Q: The surface this minibinder covers combines strands, loops and parts of helices on a DUF2493 domain-containing protein from Pithoviruses.

The target sequence is: MSRVLVCGDRNWSDRKFLEDYLDKINIDTLIQGDCSGADIMAKDYAERKKIACLSFPALWNEYGNRAGPIRNALMLEEGKPDFVVAFHDDMENSKGSKDMKNKAKKAGLPVVVASHERIYLA

The 66-residue starting binder is: SRERRILKIMVKFLEINFNAPGLRGQAPDIIGQLEDVYEKAKAAGETRVVRVIERKLKRFRRKLAQ

Here is the predicted structure of the unmutated complex.
Amino acid sequence: MSRVLVCGDRNWSDRKFLEDYLDKINIDTLIQGDCSGADIMAKDYAERKKIACLSFPALWNEYGNRAGPIRNALMLEEGKPDFVVAFHDDMENSKGSKDMKNKAKKAGLPVVVASHERIYLA
Amino acid sequence: SRERRILKIMVKFLEINFNAPGLRGQAPDIIGQLEDVYEKAKAAGETRVVRVIERKLKRFRRKLAQ
């Protein structure tokens, strides 16, 4: 059983791709940041599959542009994921998903980038 | 150890990806990634993980050649 942090494109639209990949993982707890796109799809998936789901929304009113990075750090500290899966077709140009990846790698966690072109360990 | 656990997770994901029908075109790339994890496991002295990876690499390479 594993604790999976799911993040990715705020405009991710391919539900089938995301769900097909998550189906391959034995997920005990799903952690996500309550963003549109990949996060909300993963949240919906967890609800349908009866998987425990932890939501970490960014507090924009309190922290402004720092809210995303603060929330990402909190997901690692409190969510305690075993690994990260990021659904994104343009990872290099994503500030939020790239921040999550960088923080997870610095914490020594595996990061899977799931792109339509390529699924790889970052 | 924590490093051993992380390496095992990496190997597990590469096997998942290798066995996924929709990712067959990525098999050479996935093998390359597993070779990178193999070098990490050797550098870490994780001999059990090294042996697991050696068996999987042999099997993956054989399947790619078919």

How do the two fit together?

A: The binder's first helix lies across a hydrophobic patch formed by the target's Phe83, Pro110, Val112 and Leu121. The following loop and second helix meet the target strand running from Arg118 to Leu121. All the structures and binding effects discussed here are computed, not measured in a laboratory. Each candidate makes one swap in the template, meaning the best design so far, and is compared with it.

Q: What does leucine in place of the binder's Gln33 do?

A: Gln33, on the second helix, rests against the target's Tyr120 and hydrogen-bonds to the backbone of Leu121. With leucine, predicted affinity decreases sharply, and no reliable bound arrangement emerges. Leucine's side chain cannot form that hydrogen bond, which may explain the loss.

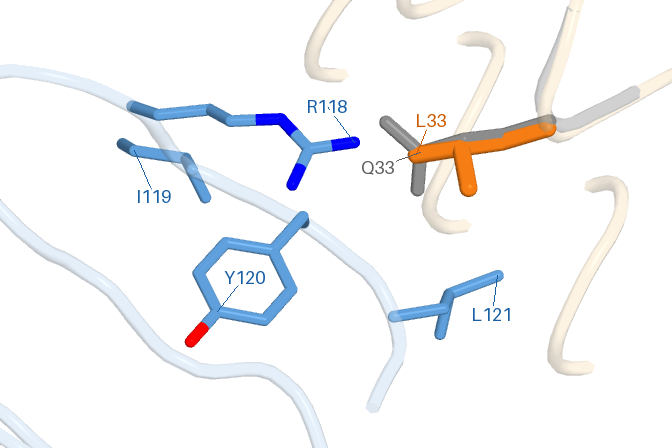
Leucine (orange) in place of Gln33 (gray) is overlaid on the template's pose, with target residues Arg118 to Leu121 in blue. Throughout, dashed lines are the polar contacts of just the one model drawn; the text follows the consensus of the predictions, so the two can differ.

Q: What about tryptophan in place of Arg2?

A: Near the start of the first helix, Arg2 hydrogen-bonds to the backbone of the target's Ala107. The swap brings a large decrease in predicted affinity and leaves the binder's placement uncertain. A rigid indole probably cannot reach the backbone as flexible arginine does.

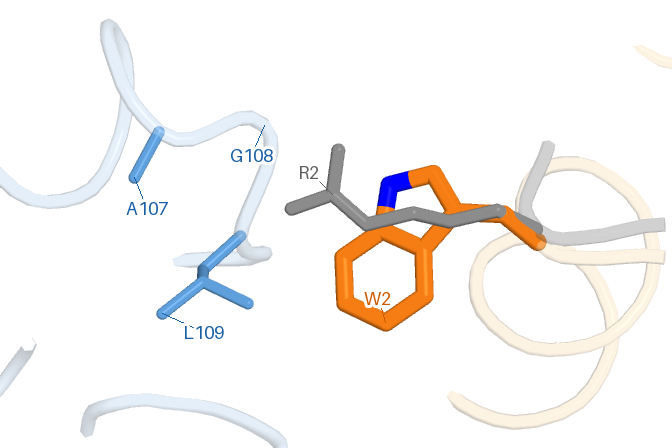
Tryptophan in place of Arg2 is shown with the target's Ala107, Gly108 and Leu109.

Q: And methionine in place of Lys8?

A: Lys8 sits on the first helix and has no lasting contact with the target. Predicted affinity increases, so this candidate becomes the template. Methionine makes no lasting contact either, and the interface therefore does not explain the gain.

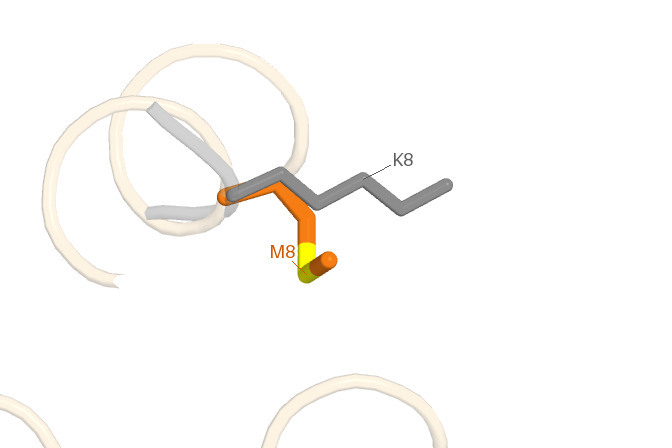
Methionine in place of Lys8 is shown with no target residue near enough to draw.

Q: With Met8 carried forward, how does tyrosine in place of Gln26 fare?

A: Gln26, on the second helix, lies against the target's Arg118 and hydrogen-bonds to the backbone of Ile119. Predicted affinity decreases steeply. The new contacts cannot be read reliably, but a bulky ring seems a poor substitute for a slim amide that can approach a strand's backbone.

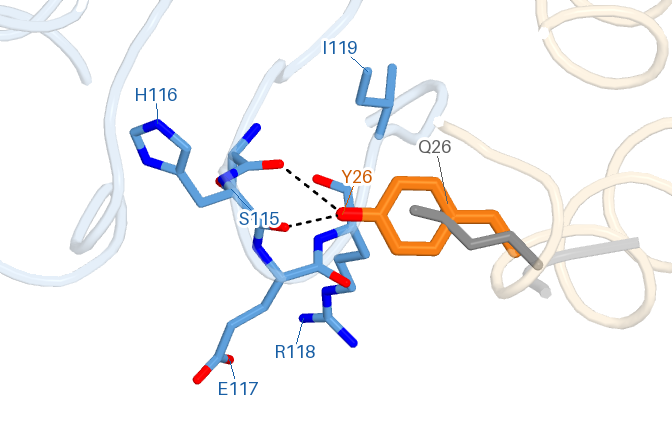
Tyrosine in place of Gln26 appears beside target residues Ser115 to Ile119.

Q: What does tryptophan in place of Arg2 do now that Met8 is present?

A: Arg2 still bonds to the backbone of the target's Ala107 in this template. Again predicted affinity decreases greatly, with no dependable placement. Seeing this in both backgrounds suggests that the difficulty belongs to the swap itself.

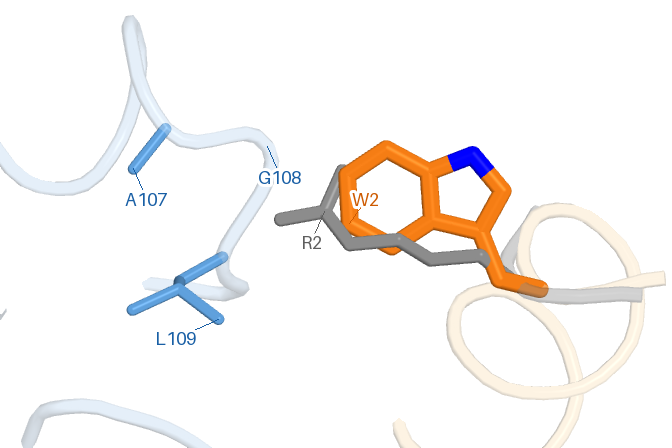
Tryptophan in place of Arg2 is drawn near target residues Ala107 to Leu109.

Q: What happens with phenylalanine in place of Leu23?

A: Leu23 reaches from the binder's loop to the target's Ile119. There is a large decrease in predicted affinity, and the complex is poorly defined. Both side chains are hydrophobic, so the size or flat shape of the ring is the likelier problem.

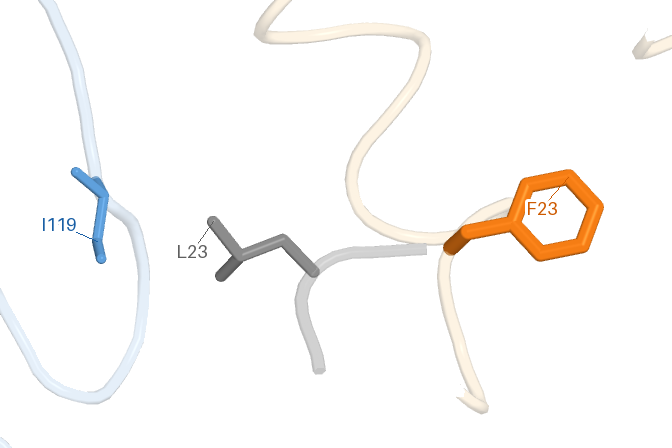
Phenylalanine in place of Leu23 is overlaid on the template's pose beside the target's Ile119.

Q: How about tyrosine in place of Ile16?

A: Ile16, late in the first helix, leans on Lys24 in a target helix. Predicted affinity decreases markedly, and where the binder sits becomes unclear. Lysine's hydrocarbon stem can make a good partner for a compact aliphatic group, and the longer tyrosine may not fit against it.

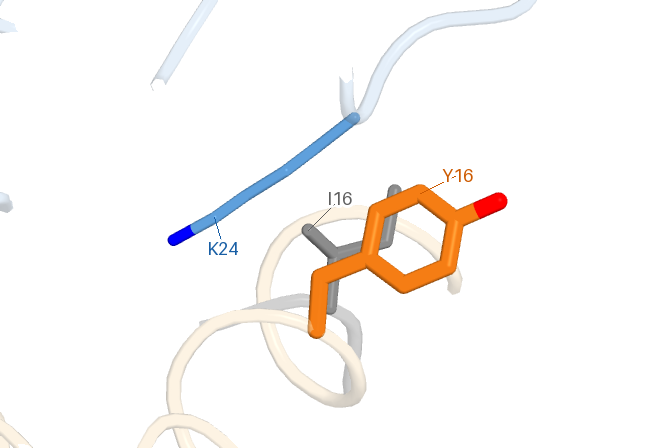
Tyrosine in place of Ile16 is shown with the target's Lys24.

Q: What follows from alanine in place of Met10?

A: From the middle of the first helix, Met10 touches both Pro110 and Leu121 of the target. With alanine, predicted affinity decreases sharply and no trustworthy binding mode appears. A methyl group is presumably too short to span the target's loop and strand.

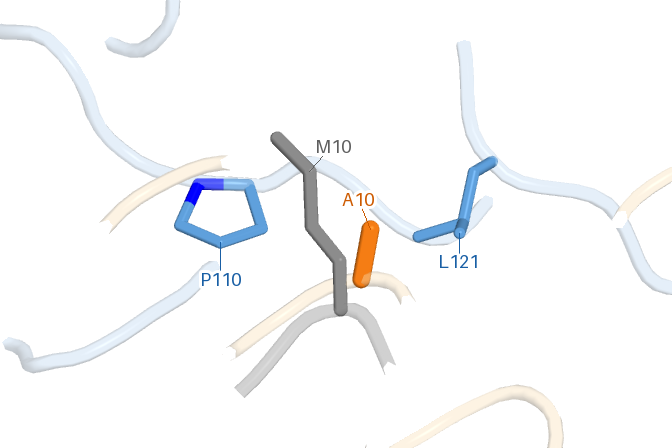
Alanine in place of Met10 appears with the target's Pro110 and Leu121.

Q: And methionine in place of Gln33?

A: The glutamine contacts the target's Tyr120 and bonds to the Leu121 backbone. Predicted affinity decreases greatly here too, and the docking is uncertain. Methionine resembles glutamine in length and flexibility, so this result and the leucine one together point to the amide as the feature that matters.

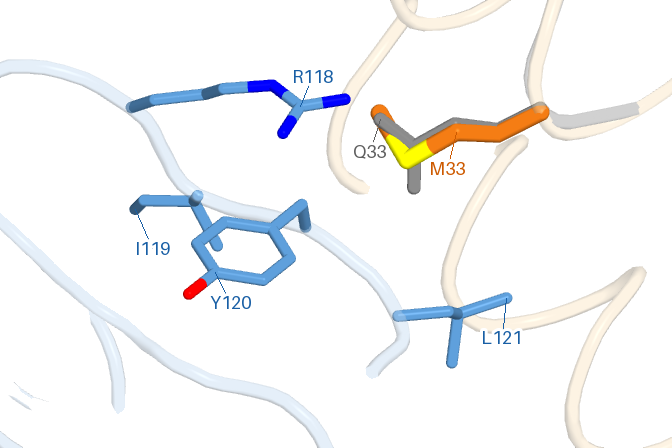
Methionine in place of Gln33 is overlaid on the template's pose, alongside target residues Arg118 to Leu121.

Q: What does tryptophan in place of Val37 do?

A: Val37, on the second helix, only grazes the target's Leu121. The result is a steep decrease in predicted affinity, without a well-defined complex. The original contact is too slight to explain this, though such a large ring could crowd the interface or the binder's own helices.

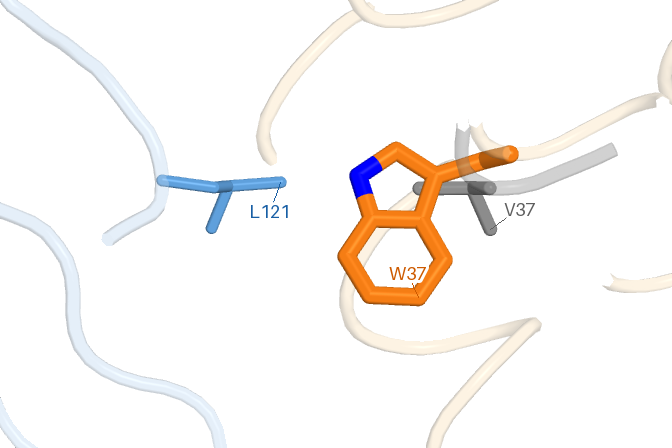
Tryptophan in place of Val37 is drawn with the target's Leu121.

Q: How does leucine in place of Met10 compare?

A: Met10 bridges the target's Pro110 and Leu121. Although the swap is conservative, predicted affinity decreases by a wide margin, and the binder has no reliable position. Hydrophobicity alone appears insufficient here, and methionine's longer, unbranched chain may be what fits.

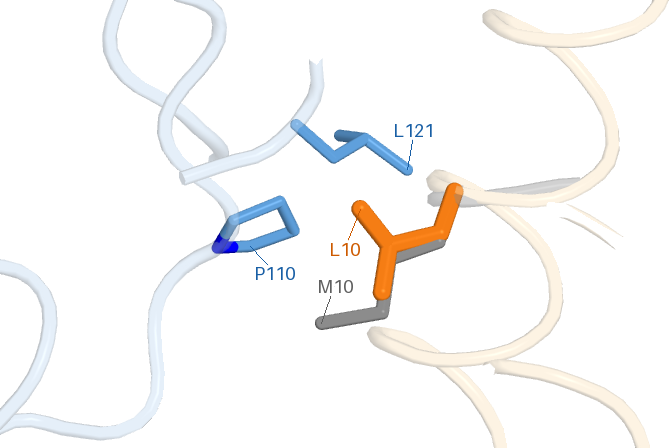
Leucine in place of Met10 is overlaid on the template's pose near the target's Pro110 and Leu121.

Q: What about tyrosine in place of Arg5?

A: Arg5, on the first helix, forms a salt bridge with Asp82 in a target loop. Predicted affinity is essentially unchanged, and the template keeps arginine. Tyrosine hydrogen-bonds to the same aspartate, which plausibly makes up for the lost charge pair.

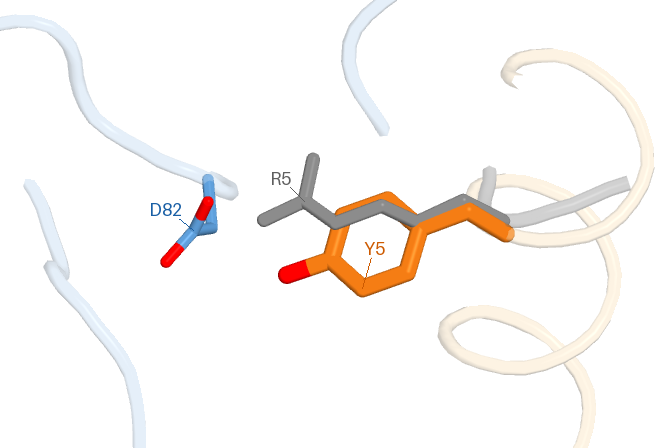
Tyrosine in place of Arg5 is shown beside the target's Asp82.

Q: And tryptophan in place of Phe13?

A: Phe13 extends from the first helix to nestle against the target's Ile25, Phe83 and Val112. Predicted affinity decreases strongly, leaving no dependable picture of the new contacts. This hydrophobic patch may lack room for the larger ring system.

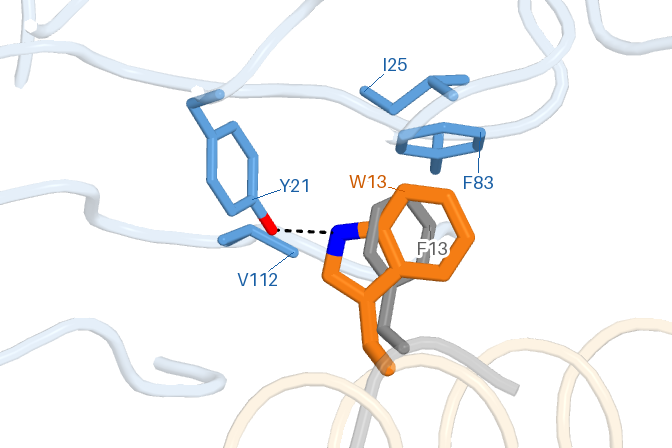
Tryptophan in place of Phe13 appears among the target's Tyr21, Ile25, Phe83 and Val112.

Q: What happens with alanine in place of Ile6?

A: Ile6, on the first helix, lies against the target's loop residues Gly108 and Pro110. Predicted affinity increases greatly, and this candidate becomes the template. Alanine keeps the Pro110 contact and gives up Gly108. Its small size may let the helix settle more comfortably against the loop, and alanine also favors helices more than isoleucine does.

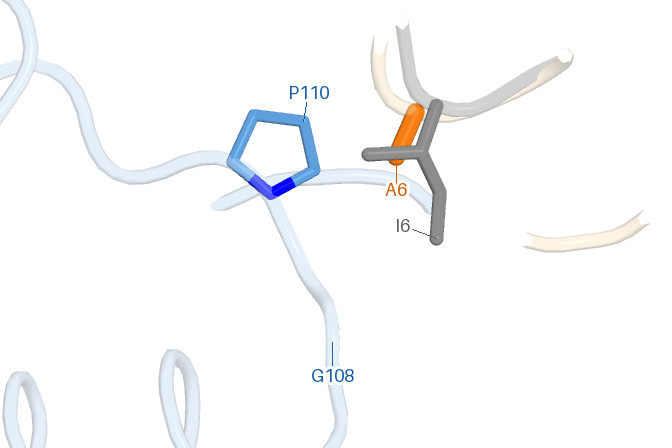
Alanine in place of Ile6 is drawn with the target's Gly108 and Pro110.

Q: With Ala6 and Met8 in the template, what does phenylalanine in place of Leu14 do?

A: Leu14, on the first helix, touches the target's Leu121. A large decrease in predicted affinity follows, and the bound arrangement is uncertain. The binder's Met10 and Gln33 also meet that target residue, so there may be little space for a ring.

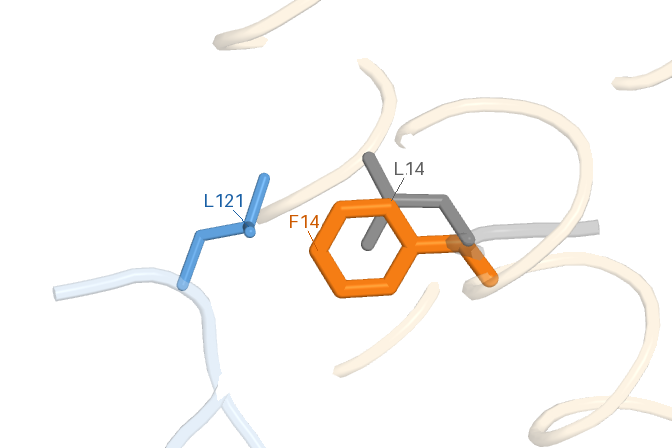
Phenylalanine in place of Leu14 is shown next to the target's Leu121.

Q: How about arginine in place of Asn17?

A: Asn17, toward the end of the first helix, both rests on the target's Tyr21 and hydrogen-bonds to it. Predicted affinity decreases sharply, and the binder cannot be placed with confidence. Arginine can form hydrogen bonds too, but it probably overshoots a partner within asparagine's short reach.

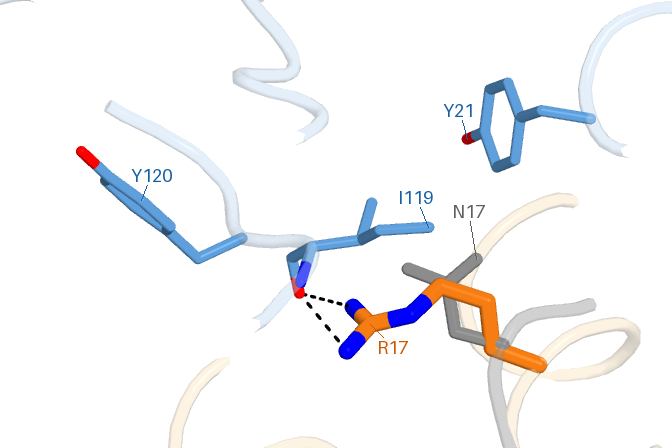
Arginine in place of Asn17 appears with the target's Tyr21, Ile119 and Tyr120.

Q: What does alanine in place of Met10 do alongside Ala6?

A: Met10 still spans the target's Pro110 and Leu121. Once more, predicted affinity decreases greatly. This time the contacts can be read: alanine touches Leu121 but loses Pro110, and the binder's Arg2 loses its hydrogen bond to the target's Ala107. That suggests Met10 also helps position the start of the helix.

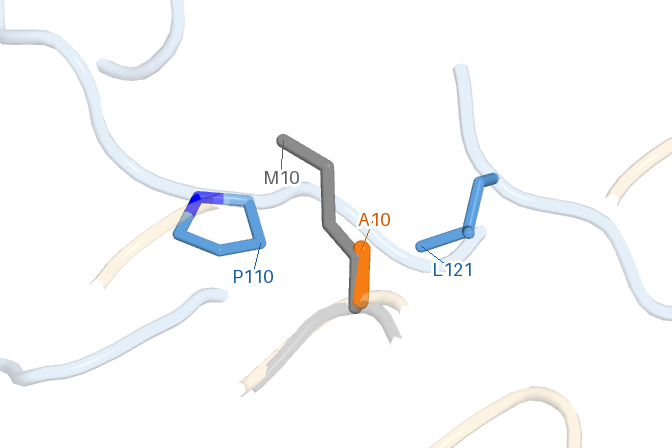
Alanine in place of Met10 is drawn beside the target's Pro110 and Leu121.

Q: And isoleucine in place of Phe13?

A: In this template, Phe13 touches the target's Tyr21, Ile25, Phe83 and Val112. Predicted affinity increases, and the swap is carried forward. Isoleucine keeps Phe83 and Val112, lets go of Tyr21 and Ile25, and gains Leu121. Given the tryptophan result, a compact branched side chain seems to suit these strands better than a large ring.

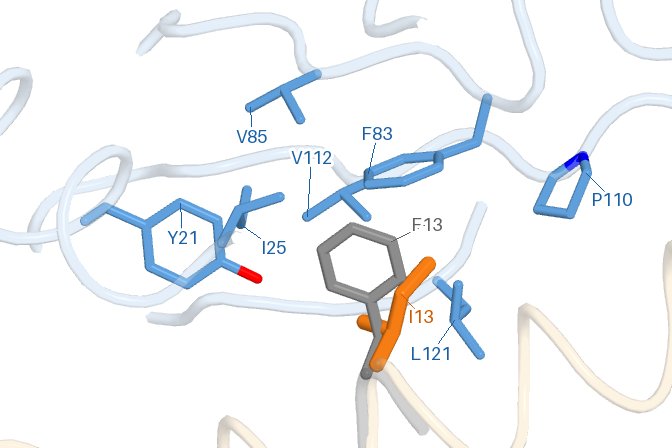
Isoleucine in place of Phe13 is shown among the target's Tyr21, Ile25, Phe83, Val112 and Leu121.

Q: Where does that leave the design?

A: The best design overall has alanine in place of Ile6, methionine in place of Lys8 and isoleucine in place of Phe13. Its predicted affinity increases greatly over the start, and its interface is modelled with confidence.

Its sequence is: SRERRALMIMVKILEINFNAPGLRGQAPDIIGQLEDVYEKAKAAGETRVVRVIERKLKRFRRKLAQ

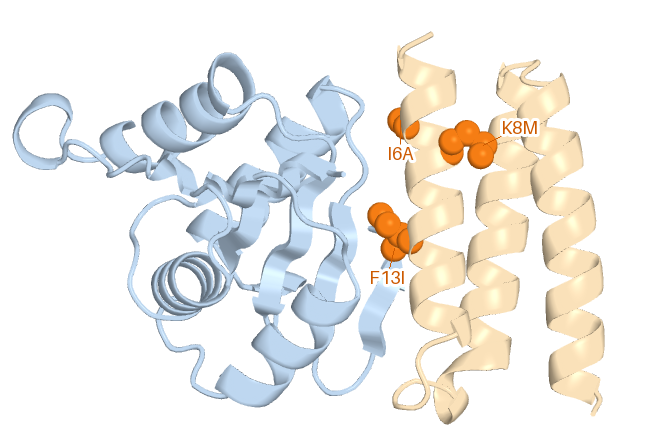
The whole final complex shows the target in pale blue and the binder in pale orange, with side chains that differ from the start as orange spheres.

Q: What does this target want from a binder?

A: The predictions favor a closely fitted hydrophobic face on the first helix. That means small Ala6 against the target's Pro110, long and flexible Met10 across Pro110 and Leu121, and compact Ile13 on Phe83, Val112 and Leu121. Aliphatic side chains at binder positions 14, 16 and 23 extend this surface. Ile9 belongs to it too, although no swap tests it, and Met8 is favored for reasons the contacts do not reveal.

Around that face, the predictions favor well-placed polar groups. The binder's Arg2, Gln26 and Gln33 bond to the target's backbone at Ala107, Ile119 and Leu121, respectively, and its short Asn17 bonds to the target's Tyr21. At binder position 5, either arginine or tyrosine can engage the target's Asp82.

The computed results argue against trading the Gln33 amide for a hydrophobic group, shortening Met10 or putting arginine at position 17. They also disfavor added aromatic bulk at binder positions 2, 13, 14, 16, 23, 26 and 37. On this surface, fit appears to count for more than size.